# Side-chain substitutions in a minibinder against phosphoglycolate phosphatase

The target is phosphoglycolate phosphatase from Alphaproteobacteria.

Target sequence: MKLAIFDVDGTLMDSQAMILASLNAAFTAEQLPVPSRPEMLGIVGLSLVKAMSVLRPDDEAQRHERLADAYKQAFWSYRANKSYLEIPFDGALDLLRRLQASNVLIGIATGKAQRGVRHIIDQFGLDGVFATIQTSDDAPSKPHPDMILQAMADCGTAREDTVMIGDAVFDIDMAHAAGVRAIAVSWGFQPLASLERAKPHAIVNSFNELEDTLAALWQERAA

Starting minibinder: MTPREREVLDGMEERIRELAAQGPSKAEAKELRRSMAREYKALEASPEAQARYIAIVKADMRAFY

Backbone model:
């Protein structure tokens, strides 16, 4: 039985503009210099408090919590007033529906909180698509392997039958730590060179290529 | 599908219905899910039993998540 685990931001959902705006607002509210765009994109995939500790390594935990809270407030405000939208990448929903129609279980492993994932499921009609959902509320931050290990335990799947799909080094490193194969997607928030250095099993440039790569991997396992 | 596979999978569906009728906590729903996954792993299921288990997991997600 096969399990495909997906990251959300930068993999399934194009959320870059809202994430960058929310980080800008959070640092501005705390009267701190706004990080560079590469620094901000480089932490996407981590839990909020962990992300703030990476952006501000010399600050105390209380500052990281305040930054995380300010980020959440800005993010909520932008979503409520529709200044920014979270939209699926081209081909994402079609692939999810094709996998759902097959004997493949689909999971989520994301730095988003449960509420954020519920919102996306409701907005895009994805009820019943995911067999397991692992969020920042359910497991330690990436690259800790627990999101993958819990997803496997929920589904009863073996390591060799499980694949992690993501756009960040954190996804690839998490997969390695869990002993599962990783496929990196090139359309997300991290540069190709960073993904290559993390040594995923494959790097794909579209959801059609991802589908073909999954089929090939699982055919090799069956042989 | 063997009689044993059918019995195990029928039992999973019954437990989902029973738990859903009670209005369970998150912890109770999680424990049922992990129990079913352990039983499935022990089954070494045929392709037909695997397909049915996938449908059961999707029904569990719809009922409790």

All structures and outcomes here are computed predictions of the binding interface, not measurements.

## Round 1: A37I + I54V

For the A37I + I54V variant, predicted affinity declines. In the binder, A37 on helix 2 grazes the target's A153–G156, while I54 on helix 3 rests against the target's M1, N103 and L105. The variant cannot be placed reliably. Crowding at 37 or lost contact at 54 could be responsible. The starting sequence remains the working design.

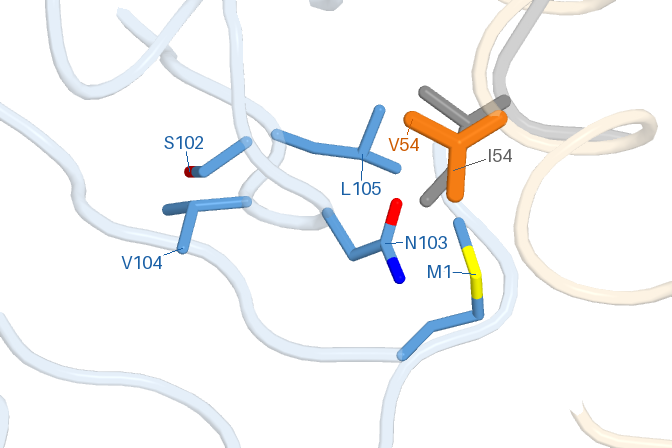
I54V near target M1, N103 and L105, with the old side chain gray, the new one orange and target residues blue. In every panel, a dashed line is a polar contact in that particular model; a bond that most other predictions lack is treated as absent in the text.

## Round 2: R33H + Y53F

The R33H + Y53F change seems to hurt predicted binding. Binder R33, on helix 2, hydrogen-bonds to the backbone of target A131 and D154, and binder Y53, on helix 3, to that of C155. Histidine has less reach and phenylalanine lacks the hydroxyl, but with no dependable model of the complex, we cannot tell which matters.

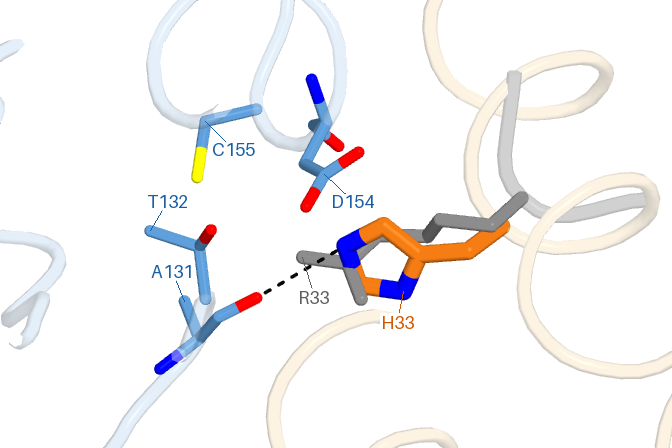
R33H beside target A131, T132, D154 and C155.

## Round 3: V57Q

Predicted affinity following V57Q turns out lower. The valine on binder helix 3 sits against target A131, and the variant finds no clear binding position. A longer, polar side chain probably suits this small nonpolar contact poorly.

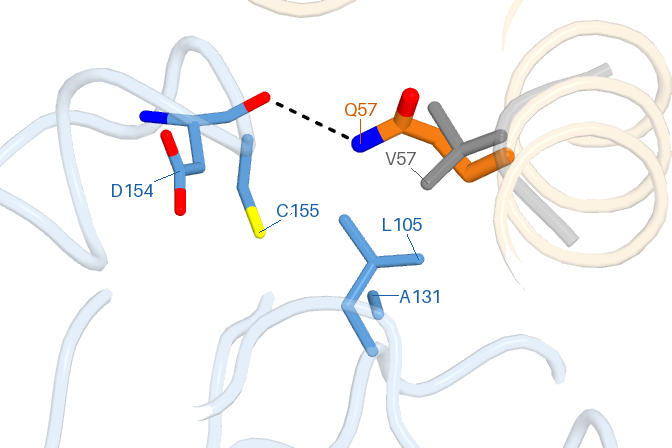
V57Q among target L105, A131, D154 and C155.

## Round 4: I54E

Against the working design, the I54E variant loses on predicted affinity, and its placement is uncertain. Binder I54 touches target M1, N103 and L105, a largely hydrophobic patch where a carboxylate would likely give up water for little return.

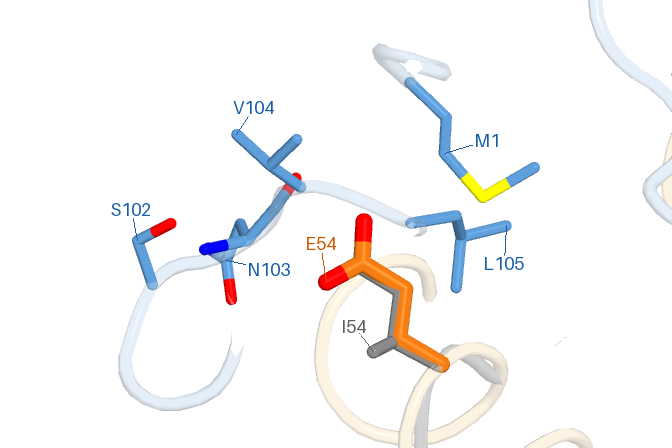
I54E, overlaid on the earlier design's pose, near target M1, N103 and L105.

## Round 5: A37M

For the A37M variant, predicted affinity declines. Alanine only brushes target A153–G156, yet methionine yields no trustworthy complex. Together with round 1, this suggests that a light contact need not mean spare room.

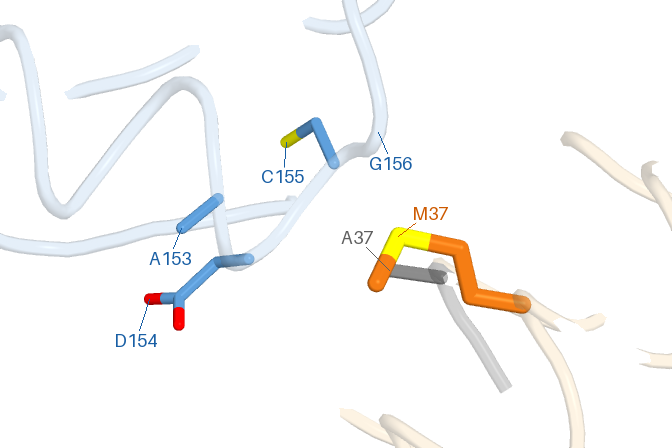
A37M facing target A153, D154, C155 and G156.

## Round 6: Y53I

The Y53I change seems to do little to predicted affinity, and it is not kept. Isoleucine loses the hydrogen bond to target C155 and only skims target M1. Binder Y40 also loses M1, and binder K58 its bond to the target's Q100 backbone, while binder A37 settles against C155. The tyrosine's hydrogen bond thus appears dispensable in this design.

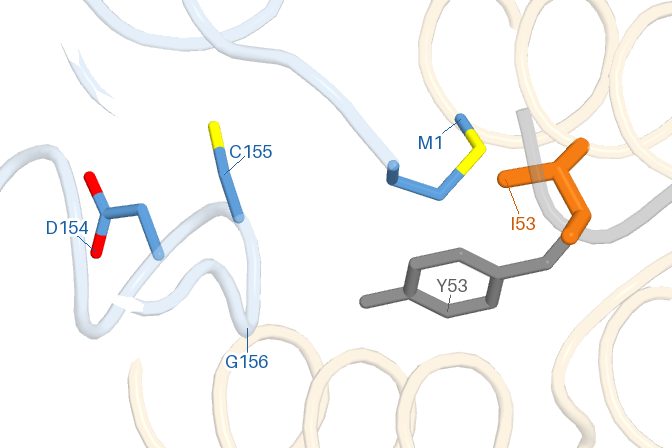
Y53I near target M1, D154, C155 and G156.

## Round 7: Y40R + A51G

Predicted affinity following Y40R + A51G turns out lower, with no convincing pose. Binder Y40, on helix 2, lies against target M1, and A51, on helix 3, just reaches target N103. Arginine may be a poorer partner for methionine, or glycine may loosen the helix.

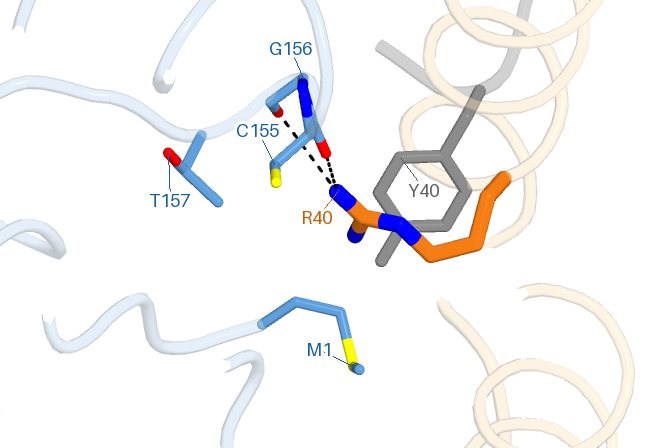
Y40R near target M1, C155, G156 and T157.

## Round 8: R4E + K41Y

Against the working design, the R4E + K41Y variant wins on predicted affinity, and both substitutions are carried forward. Binder position 4, on helix 1, has no lasting target contact with either residue. Position 41, on helix 2, grazes target G156 before and after. The contacts do not explain the gain.

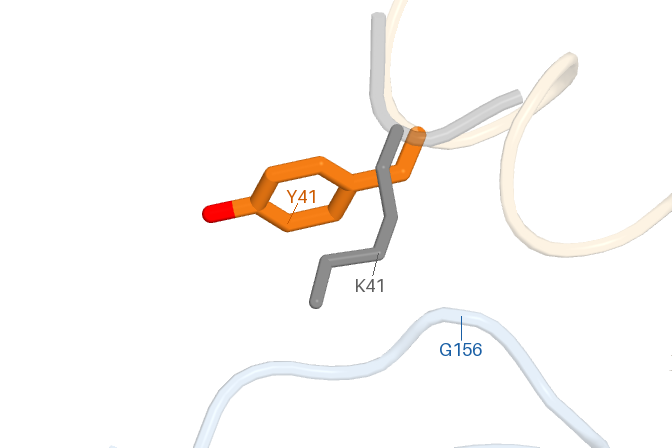
K41Y beside target G156.

## Round 9: A37G

For the A37G variant, predicted affinity improves, and it becomes the working design. Glycine still brushes target A153–G156, but binder Y41 now meets target T157 and binder Y53 leans on target C155. Removing the methyl group may let these neighbors settle closer.

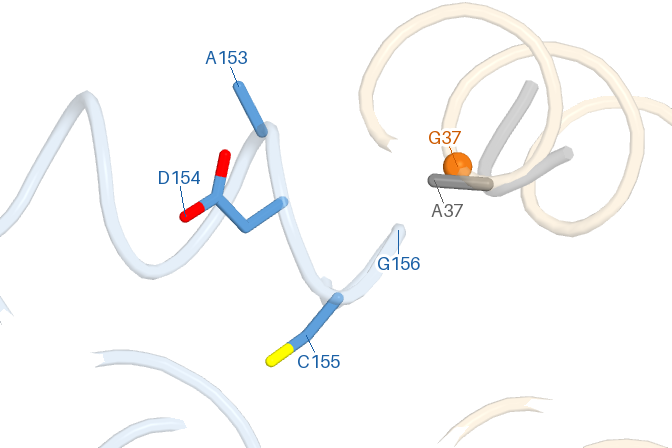
A37G facing target A153, D154, C155 and G156.

## Round 10: K58Y

The K58Y change seems to help predicted binding and is kept. The lysine on binder helix 3 contacts only target Q100. Tyrosine retains that contact, spreads over L105, G128, V129 and A131, and hydrogen-bonds to the V129 backbone. A broad ring with a polar tip plausibly suits a nonpolar surface with accessible backbone.

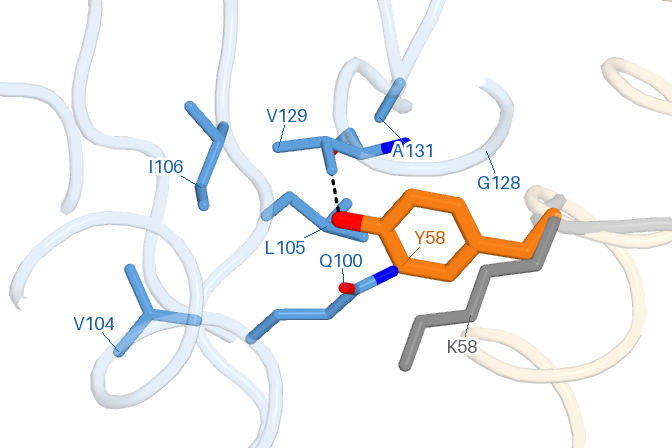
K58Y among target Q100, L105, G128, V129 and A131.

## Round 11: Q50Y + Y58F

Predicted affinity following Q50Y + Y58F turns out much lower, and no reliable complex emerges. Binder Q50, on helix 3, touches target M1, where a ring may be too bulky. Phenylalanine at 58 cannot make the side-chain bond to target V129. Either could account for the drop.

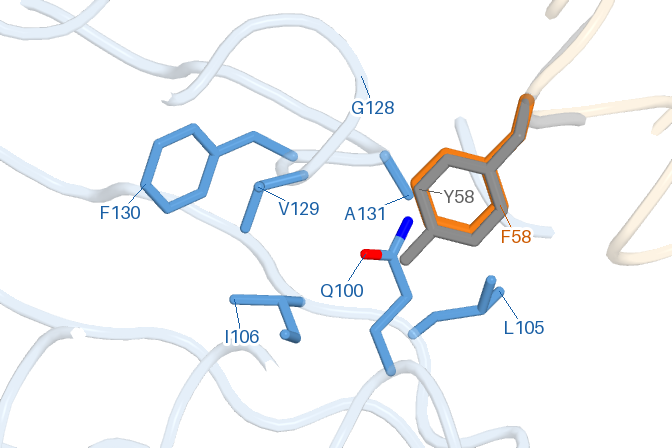
Y58F, overlaid on the earlier design's pose, near target L105, G128, V129 and A131.

## Round 12: A51P + M61I

Against the working design, the A51P + M61I variant loses heavily on predicted affinity. Binder position 51 loses its faint contact with target N103, while I61 touches target A131 as methionine did. The unchanged binder Y58 loses L105, A131 and its bond to V129. Proline may distort helix 3, though branched isoleucine could also shift it.

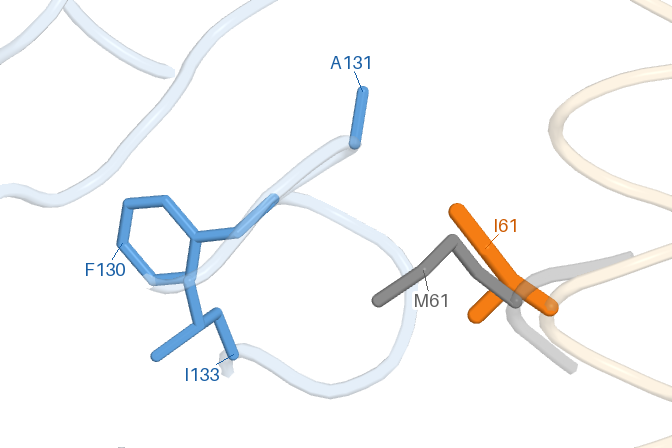
M61I near target F130, A131 and I133.

## Round 13: R33E + I54A

For the R33E + I54A variant, predicted affinity declines sharply. Binder E33 gives up arginine's hydrogen bonds and brings a negative charge close to target D154, which is likely repulsive. Binder A54 no longer reaches target L105. Binder Q50 also loses M1, and Y58 loses G128 and its V129 bond. New contacts, including a salt bridge from binder K30 to D154, do not compensate.

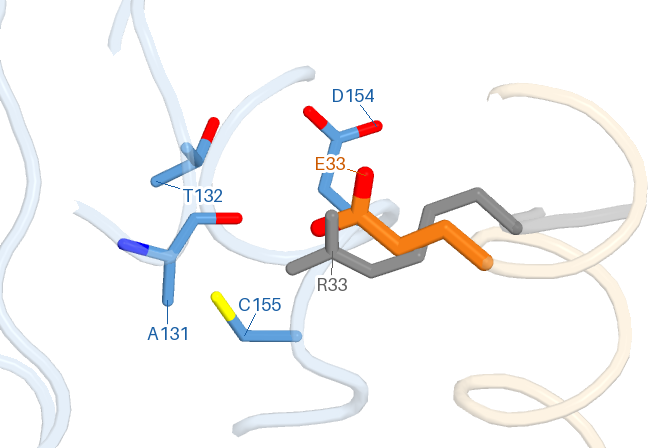
R33E beside target A131, T132, D154 and C155.

## Round 14: G37A + Y41K

The G37A + Y41K change seems to help predicted binding, so the working design regains both original residues. Binder A37 grazes the same stretch as glycine, and K41 keeps target G156 but gives up T157 and A158. Elsewhere, binder Y58 gains target F130 and binder Y65 gains target I133. The best residues at 37 and 41 may depend on how helix 3 sits, now that it carries Y58.

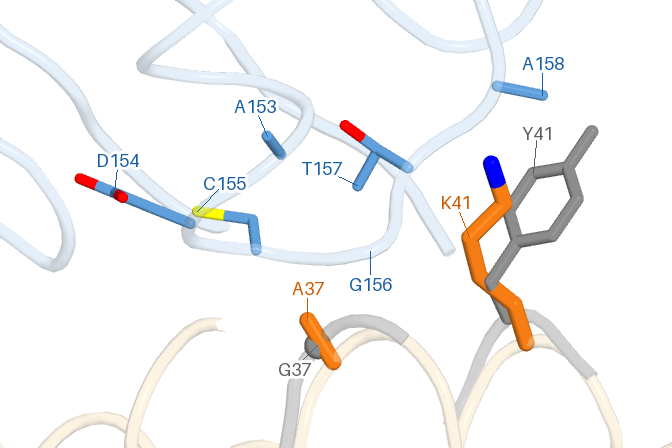
Y41K and G37A along target A153–A158.

## Round 15: Y53K + Y58F

Predicted affinity following Y53K + Y58F turns out much lower, and the binder cannot be placed with confidence. Binder Y53 contacts target M1 and C155, a nonpolar setting that may disfavor lysine. F58 again lacks the hydroxyl that bonds to target V129. This echoes round 11, but neither round isolates that loss.

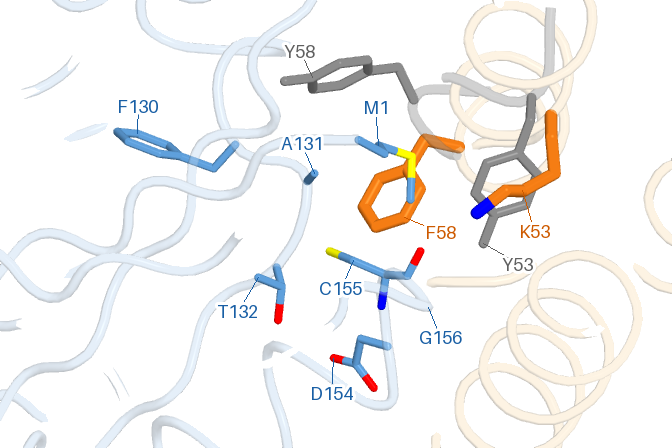
Y58F and Y53K, overlaid on the earlier design's pose, near target M1, F130, A131 and C155.

## Round 16: Y53P

Against the working design, the Y53P variant loses badly on predicted affinity and has no settled pose. Tyrosine's contacts with target M1 and C155 are at stake, but isoleucine weakened those at little cost in an earlier design. Disruption of binder helix 3 by proline is the likelier cause.

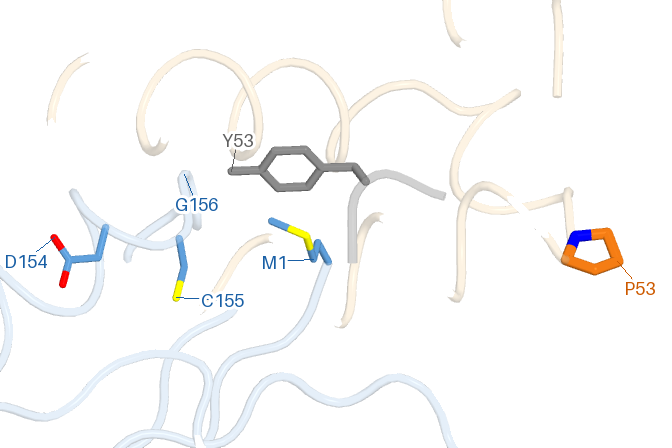
Y53P, overlaid on the earlier design's pose, near target M1, D154, C155 and G156.

## Round 17: R34K + Y65V

For the R34K + Y65V variant, predicted affinity declines steeply. Binder R34, on helix 2, touches target A153 and forms a salt bridge with D154. Lysine keeps the charge but holds neither contact. At the binder's C-terminus, V65 trades tyrosine's contact with target I133 for a backbone hydrogen bond to R118. Both losses may contribute.

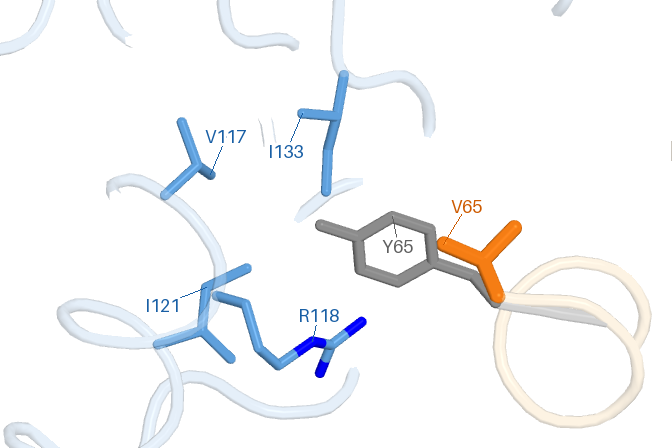
Y65V near target V117, R118, I121 and I133.

## Round 18: K26T + Y58M

The K26T + Y58M change seems to hurt predicted binding greatly. On binder helix 2, the shorter threonine loses lysine's hydrogen bond to target Q114. Binder M58 still touches target G128, V129 and A131, but loses L105, F130 and the V129 hydrogen bond. The two effects cannot be separated.

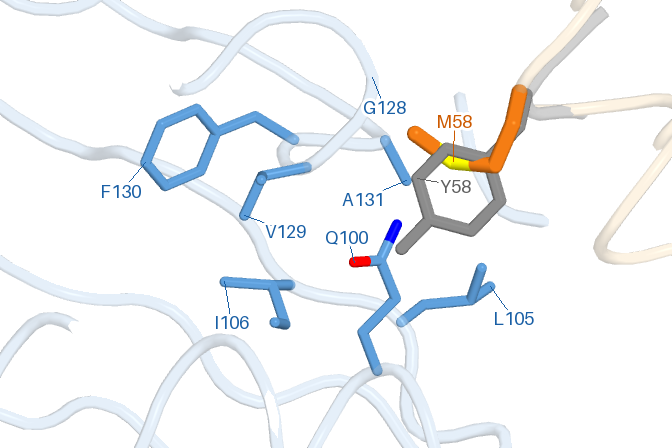
Y58M among target L105, G128, V129, F130 and A131.

## What the predictions favor against this target

The best design is that of round 14, which differs from the start only by R4E + K58Y. Its interface is confidently modelled and its predicted binding is far better. Only K58Y has a gain demonstrated on its own in these predictions.

Final minibinder: MTPEEREVLDGMEERIRELAAQGPSKAEAKELRRSMAREYKALEASPEAQARYIAIVYADMRAFY

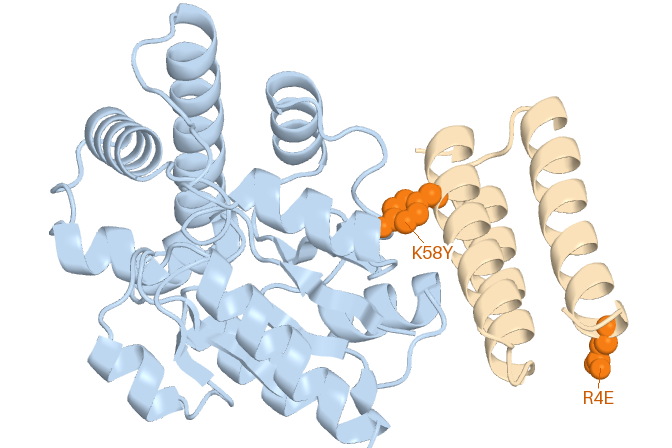
The final complex, with the target pale blue, the binder pale orange and side chains that differ from the start as orange spheres.

On binder helix 3, the predictions favor tyrosine at 58, covering target L105 and G128–A131 and bonding to the V129 backbone. Nonpolar binder residues complete this face: I54 against target M1 and L105, V57 against A131, and M61 and the terminal Y65 against I133. Binder Y40, Q50 and Y53 surround target M1, although isoleucine was tolerated at 53.

On helix 2, the favored design keeps long, positive side chains: R33 and R34 at target D154, and K26 at target Q114. These were changed only in pairs, so their individual importance is uncertain. Position 37 should stay small, as alanine or glycine.

The predictions argue against bulk at 37, glutamate at 54, glutamine at 57 and proline within helix 3. Less directly, they also discourage a negative charge beside target D154 and removal of the hydroxyl at binder position 58.